Designing a minibinder against a DUF1349 domain-containing protein

The starting design was a helical minibinder of 65 residues, set against a DUF1349 domain-containing protein from an Actinomycetes bacterium. All structures and binding effects here were computed rather than measured, and may be mistaken.

Target: MPKDFYQAANSKEIIVNSRSLSWTSGNWSRDPVSLENNEGHLLVKAAEGSDWWRNTSYNFVHDDGHALLRSFDDGTAMEVTFRLNYTQNFDQCGIFVYADEENWTKASVEQSDGTPQLGAVVTINNSDWSTAPVSEWFGKLVTIRASRQGNALTIRAKSDGDFQMVRVAPLNENLLWQAGPYLCAPTGPNLIGEFTSWTIGDADSSLH

Starting binder: SFERRARLIEANRAFRRRFDEMPADATLEELLADPAPREALAPLSPADREWVIEQFRPLVEERAR

Co-folded model of the target and the binder:
Amino acid sequence: MPKDFYQAANSKEIIVNSRSLSWTSGNWSRDPVSLENNEGHLLVKAAEGSDWWRNTSYNFVHDDGHALLRSFDDGTAMEVTFRLNYTQNFDQCGIFVYADEENWTKASVEQSDGTPQLGAVVTINNSDWSTAPVSEWFGKLVTIRASRQGNALTIRAKSDGDFQMVRVAPLNENLLWQAGPYLCAPTGPNLIGEFTSWTIGDADSSLH
Amino acid sequence: SFERRARLIEANRAFRRRFDEMPADATLEELLADPAPREALAPLSPADREWVIEQFRPLVEERAR
């Protein structure tokens, strides 16, 4: 009989290193229009026109998005879970990783003409963007995980299944990094984001 | 398209900026006559122009009540 004891105890020990963060444990980059804690879920109303982008192709800088930020240390990973229920073009919810105006990453599901797009914008002086459609995630909870280790930031995301890789990006380890849930409503009516979980734990054990 | 996304975002921001500056009794016609909103609509398709206008029509009408 093969050993099936890669072992509930070992799995539990890894899980024990993850902990929930209070919705009051950070500071907003820009105060939302409103906040409501509804039975442990944070409902956040975004300002119309809010966005994060730096230069690339568009030649403008938008830095007036909403991000709830706290310290994000080397060797840790942060997860944010939100409901993918918004339908307005370019509305987005996810995780924001921020050091300064020229060094940040946003990872989100962004609505684009009825197709939700999972992706990340990595900004090192200028924004660099990748996306892929996740229509099958609509109506579900989405978790985005940002893992920081050394000079690398690794973004993974999931809905019902296992985490999938979204992006590996360089990260200047000499900067002071913050991270947390974020949302933007670049066009149209105000977005109300529903965040259901915010956790911190140990970084991914390896890319291997 | 990528370019379309940028133009829609900029048009909404131009409308929001002007809407915030206007008096409470200003009309949608006055908003549309302003150079910045009008110029921001120019590169958009007719459907996209209408979409931007319809985001602001109820805001203007509600404020004027």
């Amino acid at each position: 009989m093969p050993k099936d004891f890669y072992q509930a105890a070992n799995s539990k020990e890894i899980i024990v290193n993850s902990r929930s963060l209070s919705w009051t444990s950070g500071n907003w980059s820009r105060d939302p229009v409103s906040l409501e804690n509804n039975e442990g879920h944070l409902l956040v109303k975004a300002a119309e026109g809010s966005d994060w982008w730096r230069n690339t192709s568009y030649n403008f800088v938008h830095d007036d998005g909403h991000a709830l930020l706290r310290s994000f240390d080397d060797g840790t990973a942060m997860e944010v879970t939100f409901r993918l229920n918004y339908t307005q073009n370019f509305d987005q919810c996810g995780i924001f990783v921020y050091a300064d105006e020229e060094n940040w990453t946003k990872a989100s599901v962004e609505q684009s003409d009825g197709t939700p797009q999972l992706g990340a914008v990595v900004t090192i002086n200028n924004s660099d963007w990748s996306t892929a459609p996740v229509s099958e995630w609509f109506g579900k909870l989405v978790t985005i995980r940002a893992s920081r280790q050394g000079n690398a930031l690794t973004i993974r995301a999931k809905s019902d299944g296992d985490f999938q890789m979204v992006r590996v990006a360089p990260l200047n380890e000499n900067l002071l990094w913050q991270a947390g849930p974020y949302l933007c409503a670049p066009t149209g009516p105000n977005l109300i984001g529903e965040f259901t979980s915010w956790t911190i734990g140990d970084a991914d054990s390896s890319l291997h | 398209s990528f370019e379309r996304r940028a133009r829609l975002i900029e048009a909404n921001r131009a409308f929001r900026r002007r809407f915030d500056e206007m008096p409470a009794d200003a009309t949608l016609e006055e908003l549309l006559a302003d150079p910045a909103p009008r110029e921001a609509l120019a590169p958009l398709s007719p459907a996209d122009r209408e979409w931007v206008i319809e985001q602001f029509r109820p805001l203007v009408e509600e404020r004027a009540r």

The binder laid its first helix across the target's strands and loops. Near its beginning, Phe2, Arg5, Ala6, Leu8 and Ile9 met an aromatic surface formed by target Trp53, Tyr58, Phe60, Phe90 and Trp129. Four binder arginines, at positions 4, 5, 13 and 16, paired with target acids, and Trp51 on the fourth helix rested against target Thr187. All mutations were made in the binder.

1. Phe2Glu and Glu3Lys changed the start of the first helix. Phe2 had packed against target Trp53, Ser57 and Trp129, while Glu3 only grazed Ser57. The mutant ranked worse than the starting design. Glu2 hydrogen-bonded to target Tyr58 but lost the packing, probably because a carboxylate is a poor partner for tryptophan rings.

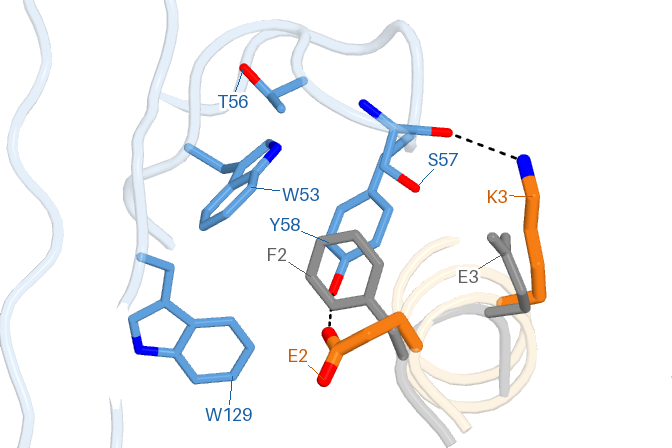
Phe2Glu and Glu3Lys near target Trp53, Tyr58 and Trp129, with old side chains gray, new ones orange and target residues blue. Dashes in these pictures mark polar contacts in a single prediction; the description keeps to bonds found in a majority of the models.

2. Phe2Trp, Arg5Tyr and Arg16Tyr came together. Phe2 and Arg5 had both touched target Trp129, and the arginines had formed salt bridges with target Glu110 and Glu48, respectively. Predicted binding was greatly impaired. No reliable pose emerged, so lost charges and added bulk were only possible explanations.

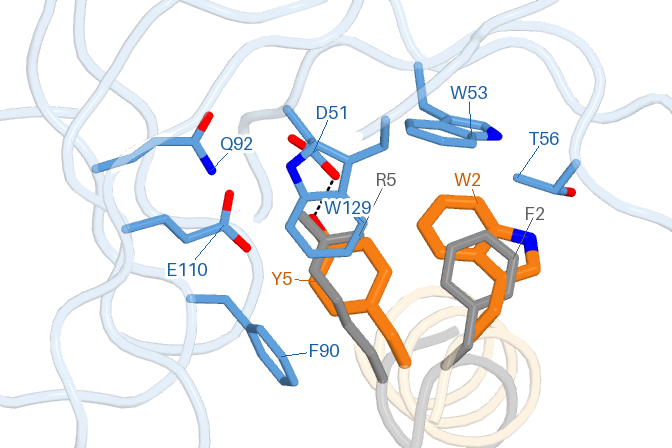
Arg5Tyr and Phe2Trp near target Trp53, Phe90, Glu110 and Trp129.

3. This mutant combined Ala6Phe, Arg13Lys and Gln55Asn. Ala6 had touched target Tyr58 and Phe60; Arg13 had engaged target Gly49, His62 and Asp64; Gln55 had made little contact. It ranked worse. Phe6 reached target Trp53 and Asn55 bonded to the Thr187 backbone, but Lys13 lost the hydrogen bond to His62, a plausible cost of having fewer donor groups.

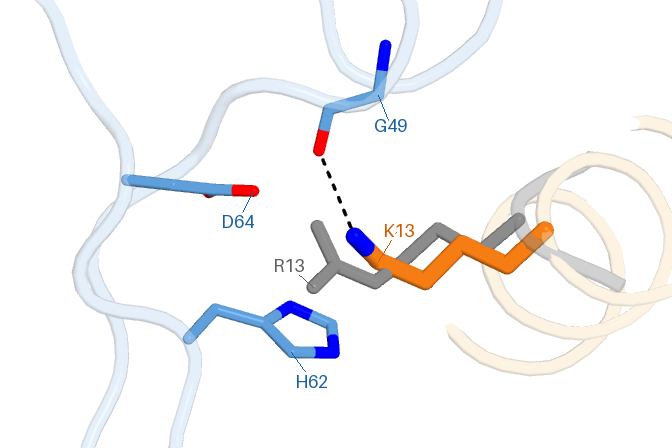
Arg13Lys beside target Gly49, His62 and Asp64.

4. Arg16Leu and Arg17Ala removed two positive charges. Arg16 had packed and formed a salt bridge with target Glu48, whereas Arg17 had no lasting contact. The pair was predicted to improve binding and was carried forward. Leu16 kept the packing without the bridge. The contacts did not explain the gain, though both new residues suit a helix.

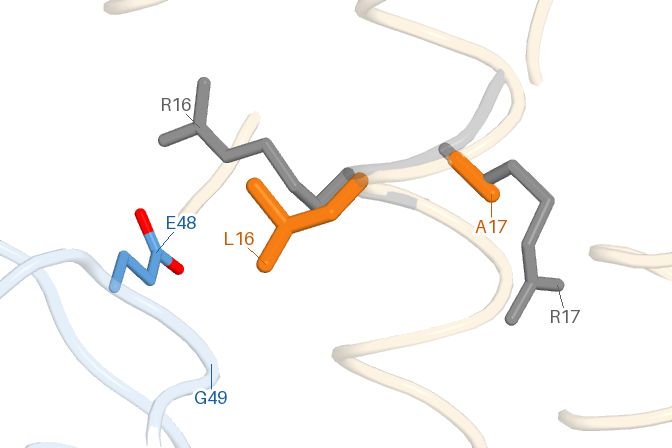
Arg16Leu and Arg17Ala near target Glu48 and Gly49.

5. Leu59Lys altered a fourth-helix residue that had just brushed target Glu48. The mutant ranked better and became the best design so far. Lys59 formed a salt bridge with Glu48, probably a better match than leucine for this acidic loop. Binder Gln55 also gained a hydrogen bond to the backbone of target Thr187.

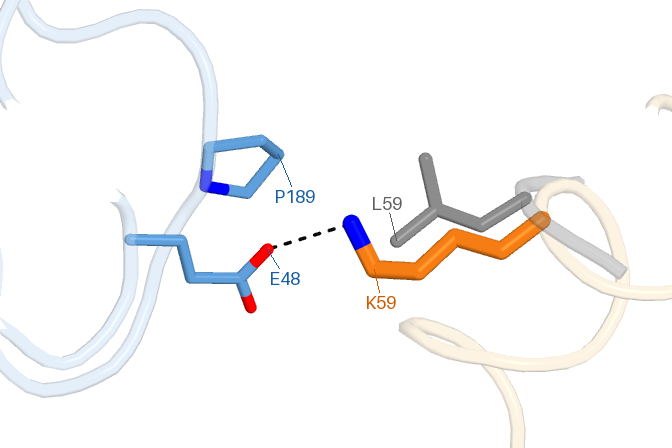
Leu59Lys with target Glu48 and Pro189.

6. Ala33Gly changed a second-helix residue with no steady target contact. The ranking was essentially unchanged, and the mutation was not kept. Gly33 likewise stayed clear of the target. Binder Gln55 lost its new hydrogen bond, suggesting that this bond counted for little.

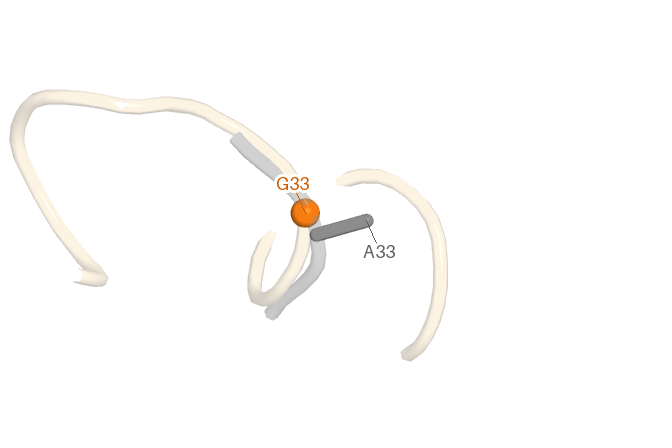
Ala33Gly, with no target residue near enough to be drawn.

7. Arg13Ile replaced the side chain that hydrogen-bonded to target His62 and the Gly49 backbone and paired with Asp64. This single mutation was predicted to impair binding severely. Ile13 scarcely reached Gly49 or His62. A short, branched hydrocarbon apparently could not serve a site that called for reach, hydrogen-bond donors and positive charge.

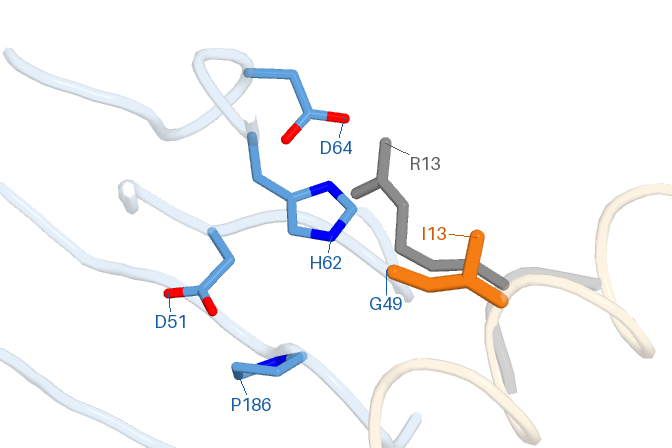
Arg13Ile among target Gly49, His62 and Asp64.

8. Leu8Trp enlarged a residue that had rested on target Phe90. The mutant ranked worse than the best design so far. Trp8 kept Phe90 and added target Asn89 and Thr187, so the contacts offered no clear reason; perhaps the large ring fitted awkwardly.

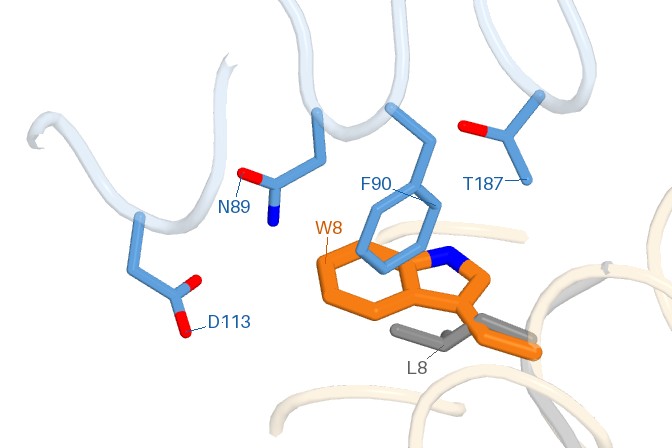
Leu8Trp near target Asn89, Phe90 and Thr187.

9. Leu8Met and Ile9Met changed neighbors that both touched target Phe90, with Ile9 also meeting Pro186 and Thr187. Predicted binding fell sharply. The methionines kept the same partners, leaving the loss unexplained by contacts. Flexible chains may have filled this surface less snugly than branched ones.

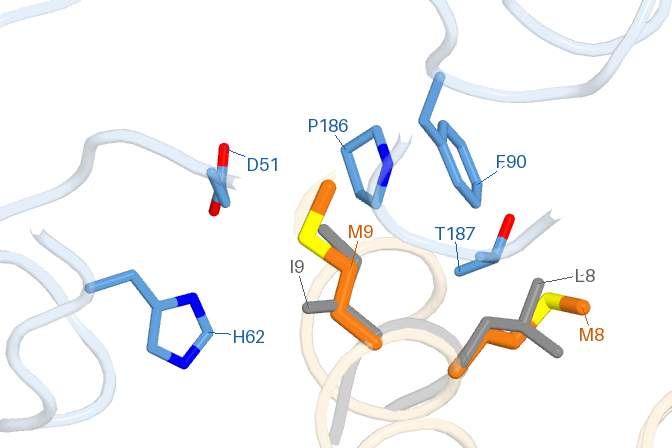
Ile9Met and Leu8Met beside target Phe90, Pro186 and Thr187.

10. Arg5Ile was paired with Asn12Tyr. Arg5 had lain against target Phe90 and Trp129 and bridged to Glu110, while Asn12 had touched target Glu48 and Thr187. The mutant ranked far worse. Tyr12 added contacts, but Ile5 kept only the packing, and binder Phe2 lost its hold on target Ser57 and Tyr58. The missing salt bridge was a likely contributor.

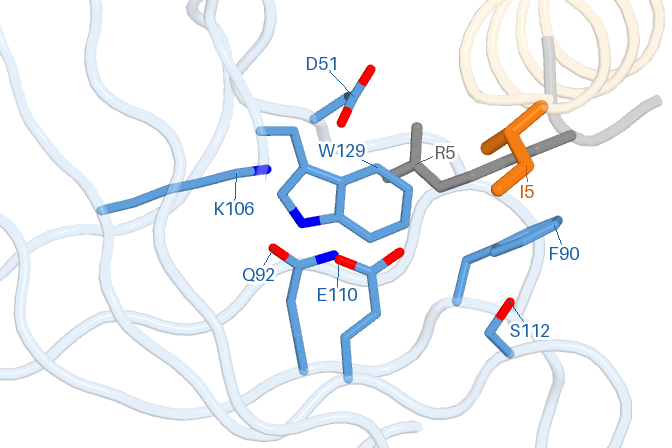
Arg5Ile among target Phe90, Glu110 and Trp129.

11. Arg5Asn, Arg13Glu and Lys59Glu replaced the partners of target Glu110, Asp64 and Glu48, respectively. Together they were predicted to impair binding greatly. The binder could not be placed with confidence, plausibly because three attractions were removed and two of them turned into repulsions.

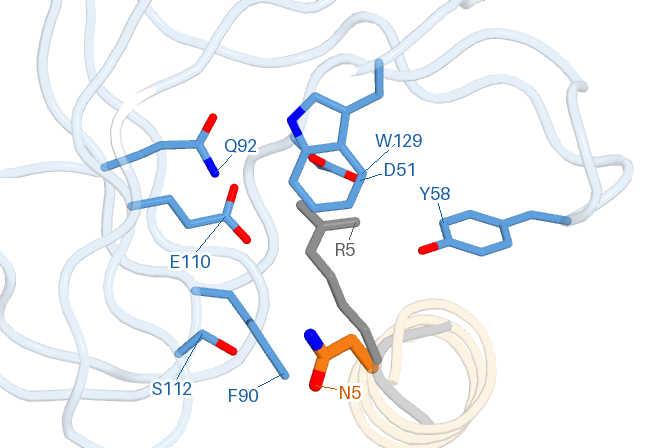
Arg5Asn near target Phe90, Glu110 and Trp129, with the mutant overlaid on the earlier design's pose.

12. Arg13Phe and Leu16Val changed the residues facing target His62 and Asp64, and target Glu48, respectively. The result ranked far worse, with no dependable pose. As with isoleucine, phenylalanine could not supply the polar bonds of Arg13, although Val16 may have contributed too.

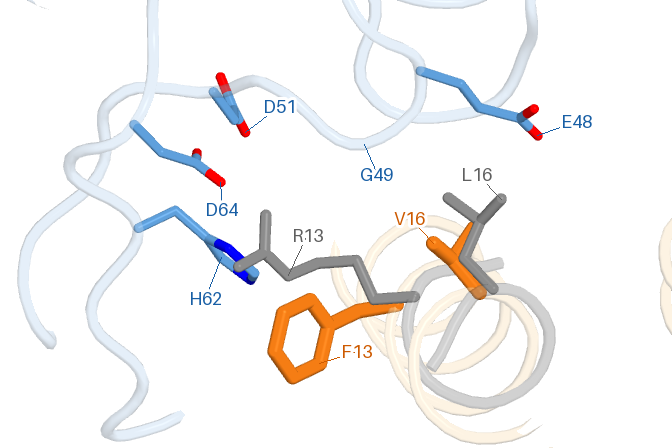
Arg13Phe and Leu16Val near target Glu48, His62 and Asp64.

13. Arg5Met and Lys59Arg altered the salt-bridge partners of target Glu110 and Glu48. Predicted binding was much impaired. Arg59 preserved its bridge, whereas Met5 packed against target Phe90 and Trp129 without one. This pointed to the charge at position 5, without isolating it.

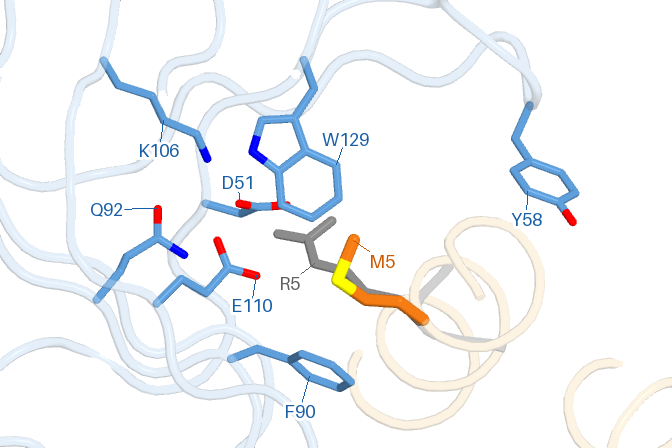
Arg5Met among target Phe90, Glu110 and Trp129.

14. Arg5Ala shortened the residue lying across target Phe90 and Trp129, and Leu16Glu changed the one resting on target Glu48. The mutant ranked far worse and had no convincing pose. Alanine presumably gave up both packing and charge pairing, while Glu16 would have put acid beside acid.

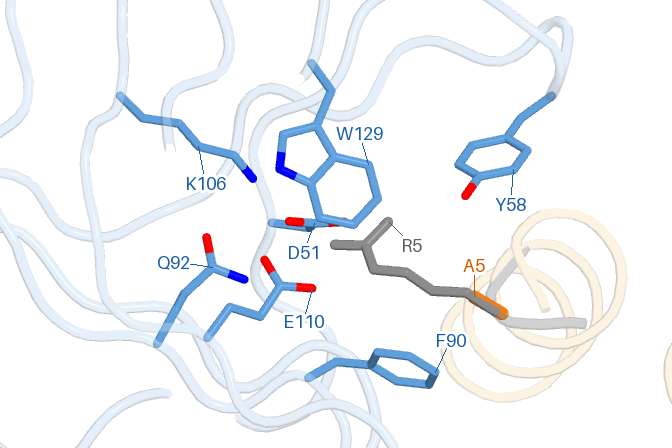
Arg5Ala near target Phe90, Glu110 and Trp129.

15. Arg5Phe replaced the partner of target Glu110, and Leu16Arg restored the original residue beside target Glu48. A large impairment of binding was predicted, and the pose was again uncertain. Since the starting design had accommodated Arg16, Phe5 was the likelier cause, despite its aromatic surroundings.

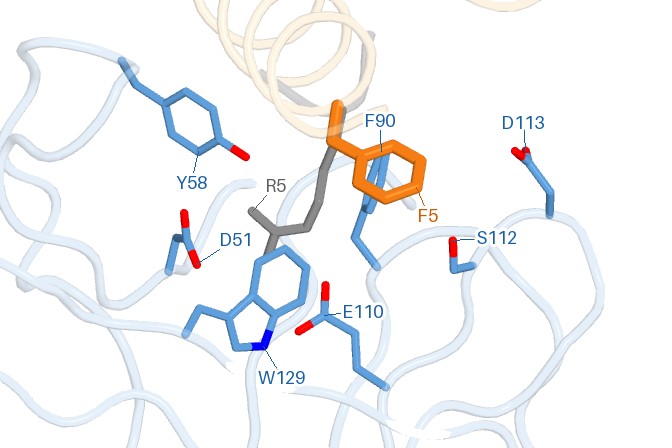
Arg5Phe near target Tyr58, Phe90, Glu110 and Trp129.

16. This mutant carried Asn12His, Ala47Glu and Trp51Gly. Asn12 had hydrogen-bonded to target Glu48 and, like Trp51, packed on Thr187; Ala47 had no stable contact. It ranked better, and all three mutations were kept. His12 retained both contacts and added packing against Glu48, while Glu47 and Gly51 made no steady contact. The histidine ring may have helped, but its share could not be separated.

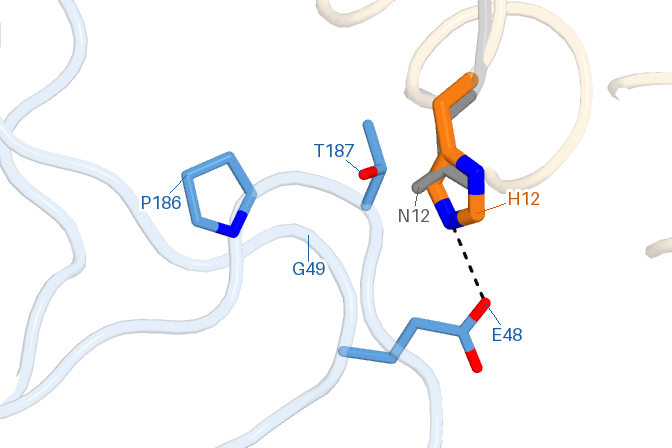
Asn12His with target Glu48 and Thr187.

17. Arg4Gln, Arg13Lys and Leu16His changed residues that had met target Asp113, the Gly49–His62–Asp64 site and Glu48, respectively. The mutant ranked far worse than the best design so far. Gln4 lost its salt bridge, Lys13 again lacked the His62 hydrogen bond, and His16 kept its packing. Binder Phe2, Ile9 and His12 also shed contacts, suggesting a wider loosening.

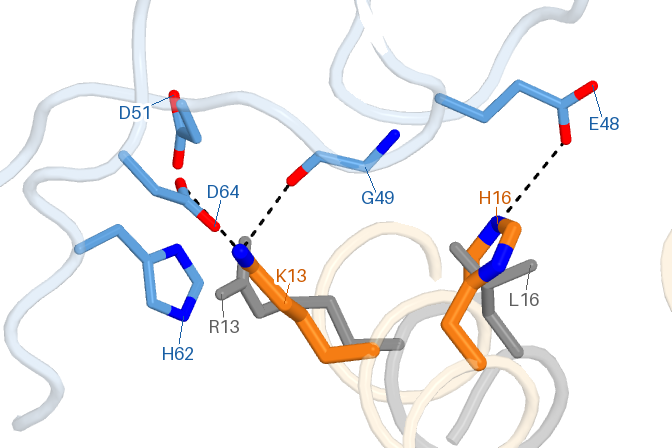
Arg13Lys and Leu16His near target Glu48, Gly49, His62 and Asp64.

The best design overall was mutant 16, carrying Asn12His, Arg16Leu, Arg17Ala, Ala47Glu, Trp51Gly and Leu59Lys. It ranked far better than the starting design, and its interface was predicted with confidence.

Final binder: SFERRARLIEAHRAFLARFDEMPADATLEELLADPAPREALAPLSPEDREGVIEQFRPKVEERAR

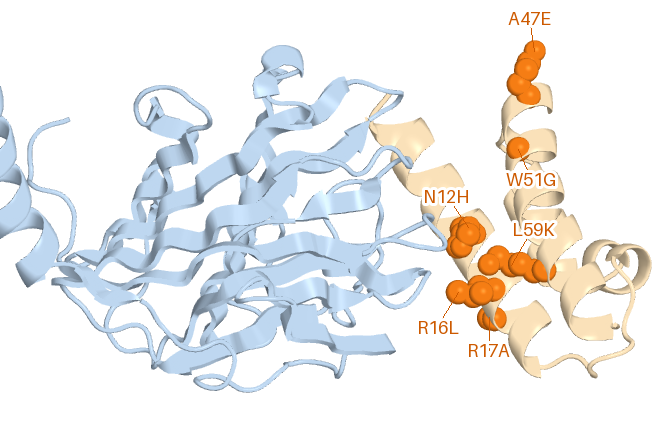
The final complex, with the target pale blue, the binder pale orange and side chains that differ from the start as orange spheres.

The predictions favored a first helix that combined close packing with well-placed positive charges. Binder Arg13 had the most direct support, linking target Gly49, His62 and Asp64. Arg5 appeared to need both its long chain, against target Phe90 and Trp129, and its charge, toward Glu110; every mutant replacing it ranked far worse, though each carried other mutations. On the aromatic surface, the favored binder residues were Phe2, Leu8 and Ile9, with Arg4 nearby pairing with target Asp113.

Around target Glu48, the predictions favored a positive residue at binder position 59, and accommodated histidine at 12 and leucine at 16. They argued against acids facing the target's acidic residues, uncharged replacements at 5 or 13, and tryptophan at 8 or paired methionines at 8 and 9, even where contacts were kept or added.